# Recognition of a Tenacibaculum immunity 22 family protein by a minibinder

The target was an immunity 22 family protein from Tenacibaculum.

Target sequence: MIKLGKVSLWIGNFKSKEDLNSFIEEKYDEEGDVSSEFMSFLKVEFLDNQFQEVDFYQGLSTKQEVFEGFSYVESFIKSIPDLDWENNNSIILIYNFEYTPLRRQKGKIQFIDVYDYVED

Starting minibinder sequence: RRERWRELRELLERVFSSEEIREAFRERTEEYNRPRRSRSGARGRGFGRFTLQSLRNFLIYHVKPLDPELAAEIKRVFRAVLQ

Backbone model:
């Protein structure tokens, strides 16, 4: 759901940056309907990718290293729990979006939570 | 070519005649343009760029509950331009 001031967080473990990019890539069918593996995993018909930030990292083990450089991250990083950063390699953030999982799902990514952020 | 772009412009005029659509678009534009620290580096961070595809998807999402036939027309007209 579109929700101003919210940011939704996923972490993931992909074989490569190219695998991550393929996962989020939007494709259009013959009828013009958009989809991606990410949208299918979330079971959503719309993601505003203008508010998407994605990173593929390697060899990082601390929250501070992993989240350095994301928009407005200083305002919400303290709310993010310490997770198994070194066994993951990908971050997906969607700003102004409140994801509500309908059921627990397992896959290449894991939904963590929705956070409140503040502009700089 | 010019005809396809003229049809797109006329469609957008119809779509944006709705106050609800104008308000949703204004709100999105304001959020996208809010000031933030410049982020640069090898890690490739920052909000996505505007594209006709992202505009199309936004309009379909907001129009479909109000006017499903107009949402279908958005798909057709954008497809002709994006080919």
């Amino acid at each position: 759901m579109i929700k101003l001031g919210k940011v939704s967080l996923w972490i993931g473990n992909f074989k490569s940056k190219e695998d991550l990019n393929s996962f989020i890539e939007e494709k259009y069918d013959e009828e013009g309907d958009v989809s991606s593996e990410f949208m299918s995993f979330l079971k959503v018909e719309f993601l505003d990718n203008q508010f998407q930030e994605v990173d593929f990292y390697q060899g990082l083990s601390t929250k501070q290293e992993v989240f350095e450089g994301f928009s407005y991250v200083e305002s919400f990083i303290k709310s993010i729990p310490d997770l198994d950063w070194e066994n993951n390699n990908s971050i997906i953030l969607i700003y102004n979006f409140e994801y509500t999982p309908l059921r627990r799902q397992k896959g290449k990514i894991q939904f963590i939570d929705v956070y409140d952020y503040v502009e700089d | 070519r010019r005809e396809r772009w003229r049809e797109l412009r006329e469609l957008l005029e119809r779509v944006f005649s709705s106050e609800e659509i104008r308000e949703a678009f204004r709100e999105r534009t304001e959020e996208y343009n809010r000031p933030r620290r410049s982020r640069s580096g090898a890690r490739g961070r920052g909000f996505g760029r505007f594209t006709l595809q992202s505009l199309r998807n936004f309009l379909i999402y907001h129009v479909k509950p109000l006017d499903p036939e107009l949402a279908a027309e958005i798909k057709r007209v954008f497809r002709a331009v994006l080919q």

All structures and outcomes described here were computed, and none rests on a binding measurement.

## The central loop and helix 3

The first step combined G44Y in the binder's central loop with Y61I in its helix 3, and was predicted to be strongly deleterious. G44 had made no lasting contact, while Y61 had rested against target I2 and F46. The variant could not be placed reliably on the target, so neither replacement could be singled out, and the starting sequence remained the working design.

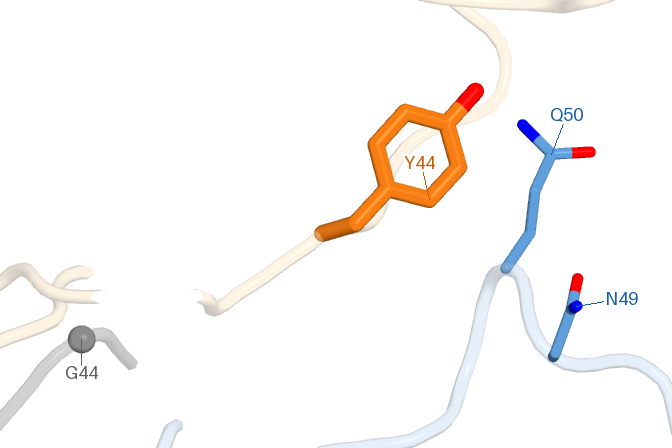
G44Y near target N49 and Q50, overlaid on the earlier pose, with the old side chain gray, the new one orange and target residues blue. Each close-up shows one of several predicted models, with close polar atoms joined by dashes; the text goes by what most predictions agree on, which may be fewer bonds.

R43M with Y61D was also predicted to be strongly deleterious. Binder R43 had formed a salt bridge with target D55 and a hydrogen bond to the backbone of target V66. Methionine lacks that charge, and aspartate is a poor partner for the nonpolar residues that Y61 had touched. Either may have mattered, but no dependable pose emerged.

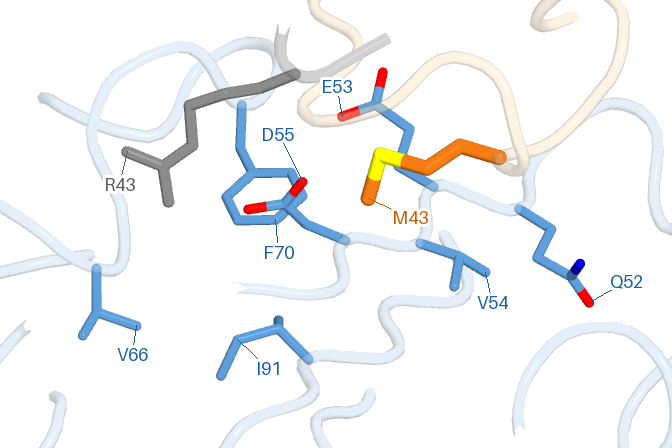
R43M near target D55, V66 and F70, overlaid on the earlier pose.

S40K, in the same loop, was predicted to be beneficial and entered the working design. Serine had made no consistent contact. Lysine lay along target D55 and F70, formed a salt bridge with D55 and donated a hydrogen bond to the backbone of E68. A long, positive side chain plausibly suited this acidic patch, although the binder also shifted and lost some helix 2 contacts.

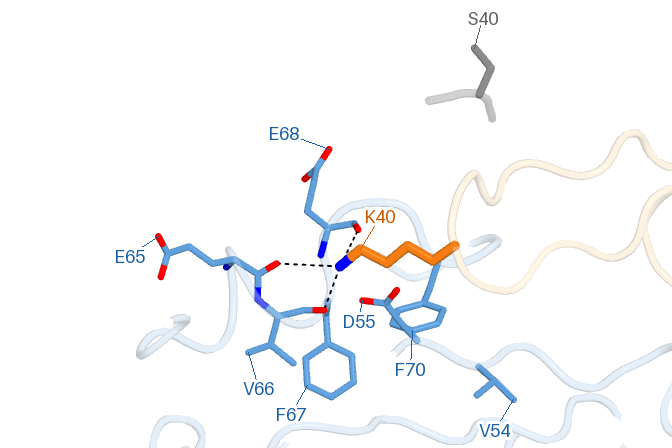
S40K with target D55, E68 and F70, the old binder overlaid on the new pose.

## Helix 2 and the flanking contacts

The next step paired P35L with S38A in helix 2; the prediction was beneficial, and both were kept. Binder P35 had offered only a backbone hydrogen bond to target Y72, whereas leucine nestled among target F51, Y72 and Y95. Alanine gave up the serine's hydrogen bonds to target E53, G69 and S71 and leaned on Y72 as the pose moved again. Nonpolar contact with the aromatic cluster probably outweighed the lost polar bonds, but the replacements were not tested separately.

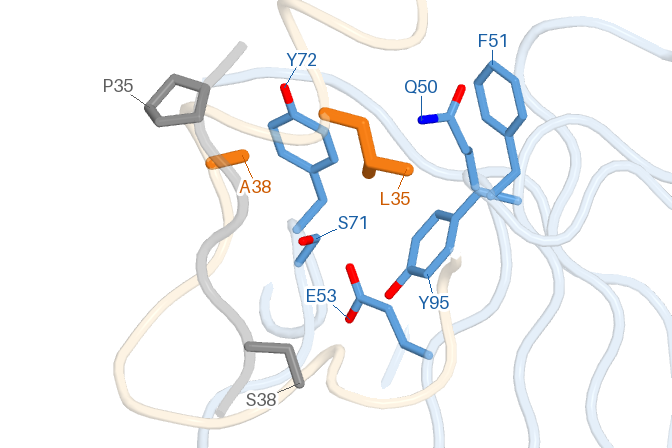
P35L and S38A with target F51, E53, Y72 and Y95, the old binder overlaid on the new pose.

Together, R43L, G44Y and R79N were predicted to be strongly deleterious. Binder R43 had engaged target D55 and the backbone of V66 and E68, G44 had grazed target V54, and R79 in helix 4 had paired with target E31. The step removed two positive charges facing acidic residues and added bulk to the loop. With no credible pose, the cause remained open.

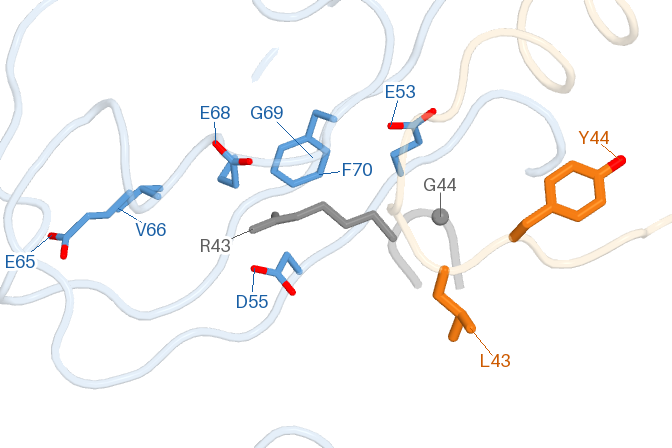
R43L and G44Y near target D55, V66 and E68.

A large predicted benefit came from R28Y with R79K, and both joined the working design. Binder residue 28 exchanged its salt bridge to target D48 for a hydrogen bond, kept its bond to target Q50, and lay against Q50 and F51. Tyrosine may suit this spot by offering a ring and a hydroxyl together. Binder K79 preserved the salt bridge to target E31 and touched E30, while binder L35 gained contact with target Y117. The credit could not be divided between the two replacements.

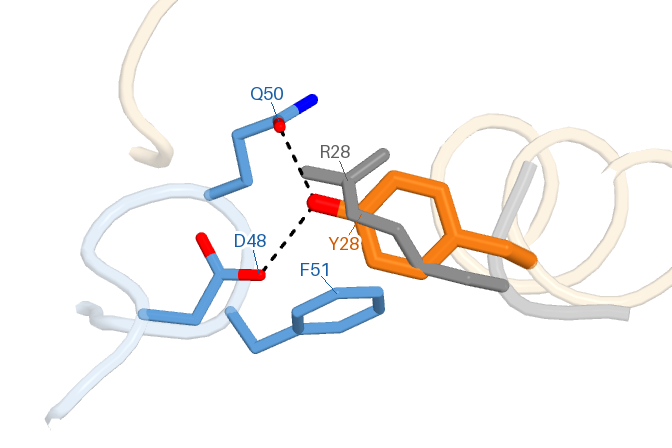
R28Y with target D48, Q50 and F51.

## Helix 3 and its approach

On its own, Y61S was predicted to be strongly deleterious. The tyrosine had reached target I2, but serine found no stable partner. This suggested that the large ring supplied nonpolar contact at the edge of the site that a short polar group could not.

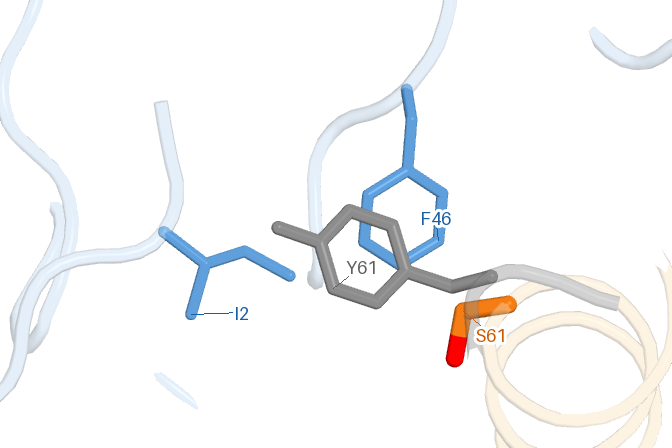
Y61S with target I2 and F46.

T51S, I60V and K64M were jointly predicted to be beneficial and were carried forward. None of the original residues had touched the target steadily, and afterwards only S51 brushed target Q50. Binder Q53 gained a hydrogen bond to target Y28, and both Q53 and binder S54 settled against target Q50, while binder Y28 lost its hold on that residue. The effect may have been indirect; the replaced residues' own contacts did not explain it.

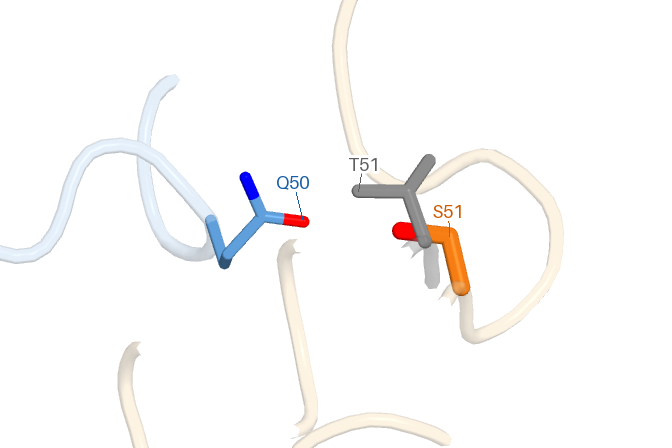
T51S beside target Q50, the old binder overlaid on the new pose.

## The aromatic cluster and the adjoining loop

Combining Y32L in helix 2 with G41R in the loop gave a strongly deleterious prediction. Leucine still touched target Q50 and F51, as tyrosine had. Glycine had skimmed target G69, and arginine found no regular partner. Binder L35 lost target Y117 and binder A42 lost target G69, hinting at a disturbance beyond the replaced residues.

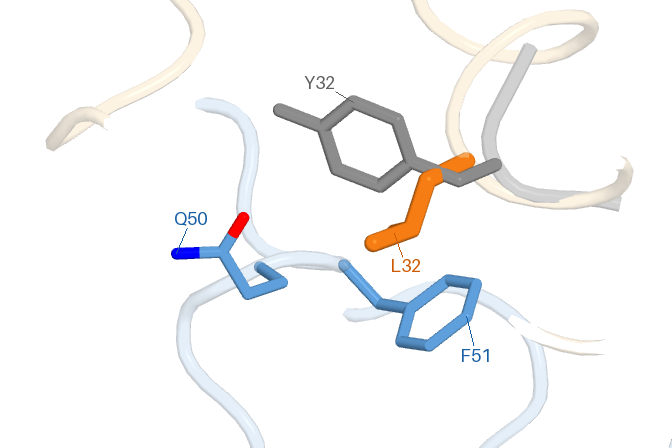
Y32L with target Q50 and F51.

R2A, Y32L and F47G were likewise predicted to be strongly deleterious. Binder position 2 lay outside the interface, and L32 again retained the tyrosine's partners. Binder F47 had lain against target F51, E53 and Y95, whereas glycine made only a backbone hydrogen bond with target Q52. Removing the ring probably left a gap, though this step could not isolate its cost.

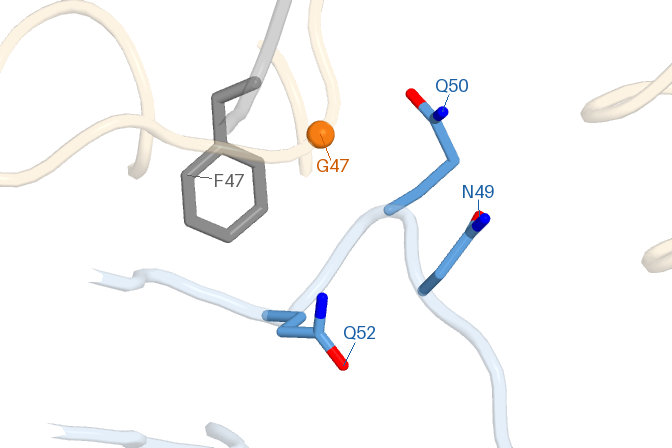
F47G near target N49, Q50 and Q52, the old binder overlaid on the new pose.

For E31A, G41R and P65E, the predicted effect was strongly deleterious. Despite lying near the like charge of target E119, binder E31 had hydrogen-bonded to target N96 and Y117 and touched F51. Alanine kept only glancing contacts. Binder R41 merely skimmed target G69, and position 65 made no steady contact either way. The pose shifted, and the lost hydrogen bonds were only one possible cause.

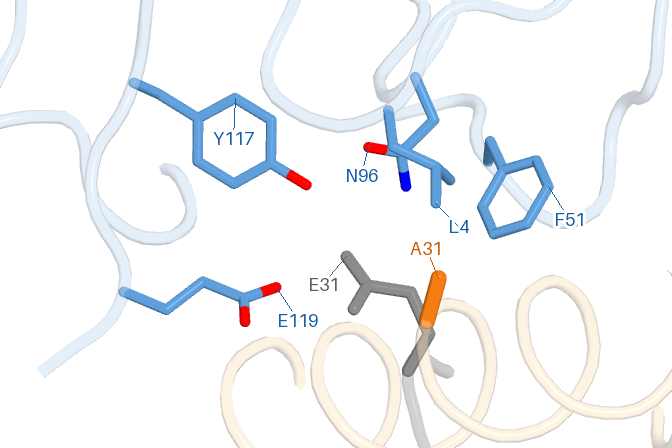
E31A with target F51, N96, Y117 and E119.

Y32L alone was predicted to be strongly deleterious, enough to account for the earlier outcomes that included it. Leucine's continued contact with target Q50 and F51 did not explain the result. However, binder E31 and L35 both lost target Y117, so the flat ring may have helped seat helix 2.

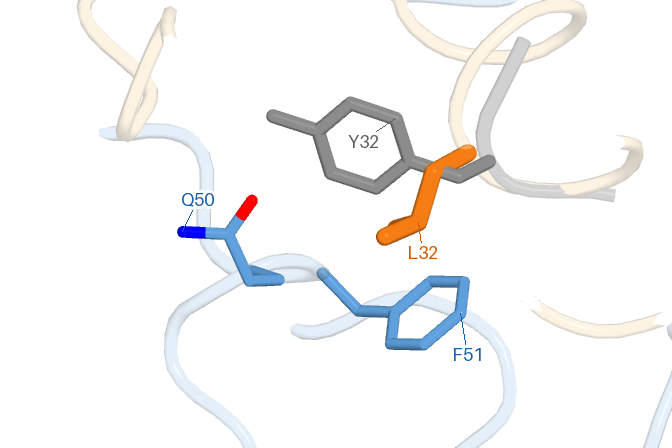
Y32L beside target Q50 and F51.

The single replacement G41R also drew a strongly deleterious prediction. Where glycine had only grazed target G69, arginine now formed a salt bridge with target D55 and hydrogen bonds to the backbone of E65, V66, E68 and G69. Yet binder A42 lost target G69 and F70, and binder R45 came away from target V54. Since arginine fared poorly with or without partners of its own, the loop probably depended on glycine's small size or backbone freedom.

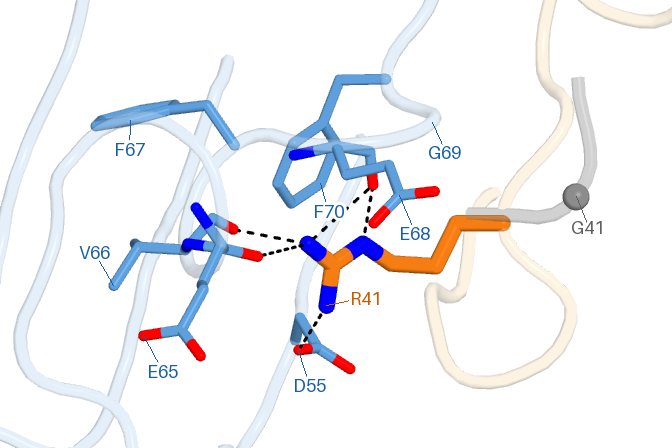
G41R with target D55, E65, V66, E68 and G69.

## The strand edge and neighbouring contacts

G41R coupled with R45G was predicted to be strongly deleterious. Binder R45 had hydrogen-bonded to target N21 and held target V54 through both packing and a backbone bond. Glycine kept only slight contact with V54, and R41 had no settled partner. Because G41R was costly by itself, this said little about position 45.

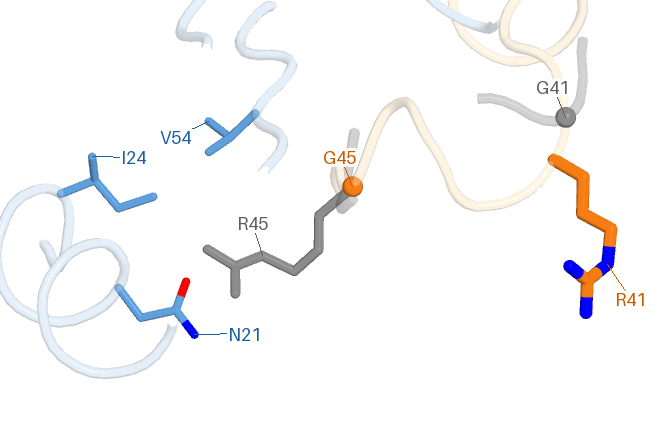
R45G and G41R, with target N21, I24 and V54.

The step comprising L35V, R39Q and R45S proved strongly deleterious in prediction. The shorter valine still touched target F51 and Y95 but no longer reached Y72 or Y117. Glutamine stayed against target E53 without the arginine's salt bridge, and serine lost the bond to target N21 and most contact with V54. Any of these losses could have contributed.

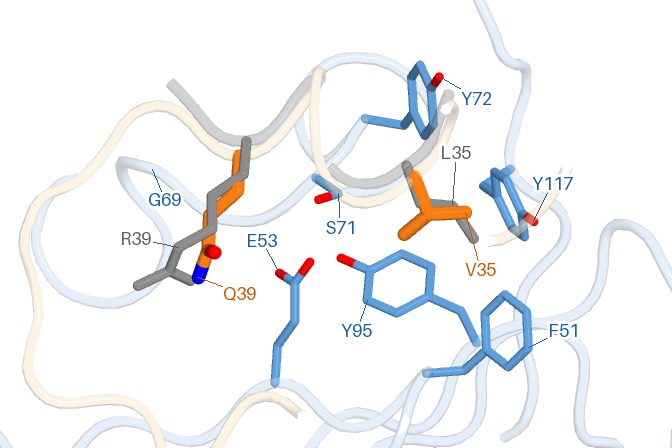
L35V and R39Q with target F51, E53, Y72, Y95 and Y117.

R4A with Y61S was predicted to be strongly deleterious. Binder position 4, in helix 1, had no lasting target contact before or after. Serine at 61 kept the tyrosine's contact with target F46 but lost I2, consistent with the cost of Y61S alone.

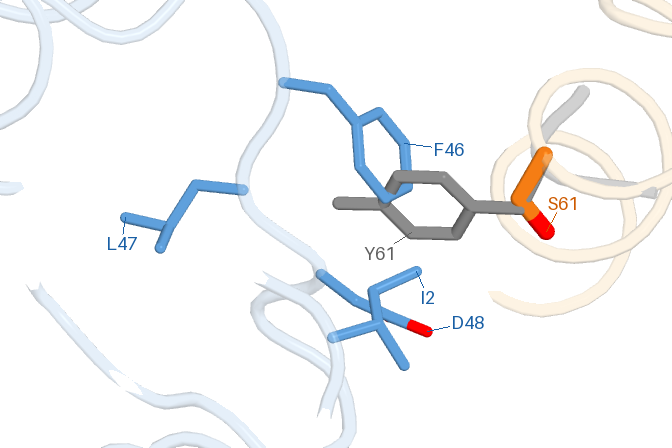
Y61S with target I2 and F46.

The prediction for R45G with S54A was strongly deleterious. Binder G45 lost the arginine's contacts with target N21 and V54. In helix 3, alanine still touched target Q50 but could not make the serine's hydrogen bond. Both replacements removed polar links, and their shares remained unresolved.

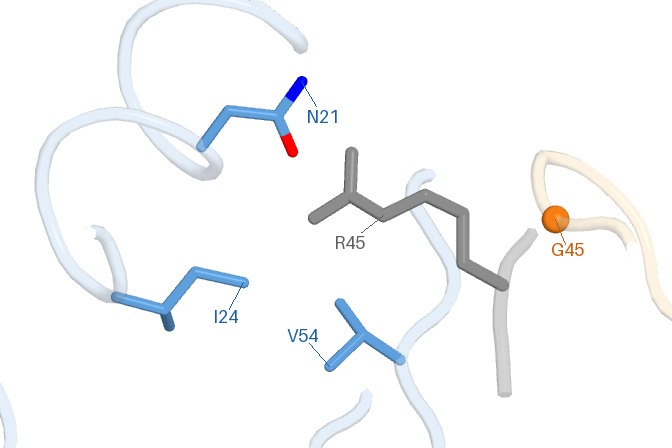
R45G with target N21, I24 and V54.

## The interface as a whole

The best design carried R28Y, P35L, S38A, S40K, T51S, I60V, K64M and R79K. It was predicted to be a large improvement on the start, with a confidently modelled interface.

Final sequence: RRERWRELRELLERVFSSEEIREAFREYTEEYNRLRRARKGARGRGFGRFSLQSLRNFLVYHVMPLDPELAAEIKRVFKAVLQ

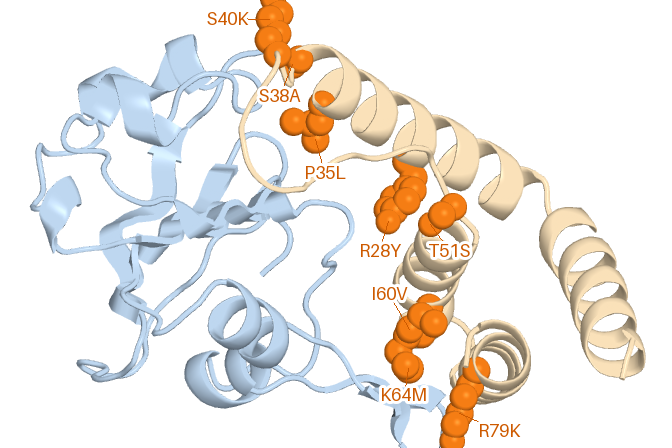
The final complex, with the target pale blue, the binder pale orange and the side chains that differ from the start as orange spheres.

The predictions favored a binder that covered target F51 and the nearby Y72, Y95 and Y117 with aromatic and nonpolar side chains: Y28, Y32, L35 and F47, with the small A38 alongside. A second ring-bearing contact, binder Y61, reached target I2 and F46. The evidence was most direct for the tyrosines at 32 and 61, since the others changed only in combination.

Around this core, the favored design placed hydrogen-bonding groups at binder 31, 45 and 54, facing target N96 and Y117, N21, and Q50 respectively. Binder R34, R39 and K75 paired with target E119, E53 and D33. Lysine was preferred to serine at binder 40, although its salt bridge to target D55 did not persist in the final model.

The predictions argued against shrinking Y61, exchanging Y32 for leucine or putting arginine at G41, and less directly against trimming L35, F47 or R45. They favored a loop lying close along target V54, D55, G69 and F70, even over a variant that offered an extra salt bridge there.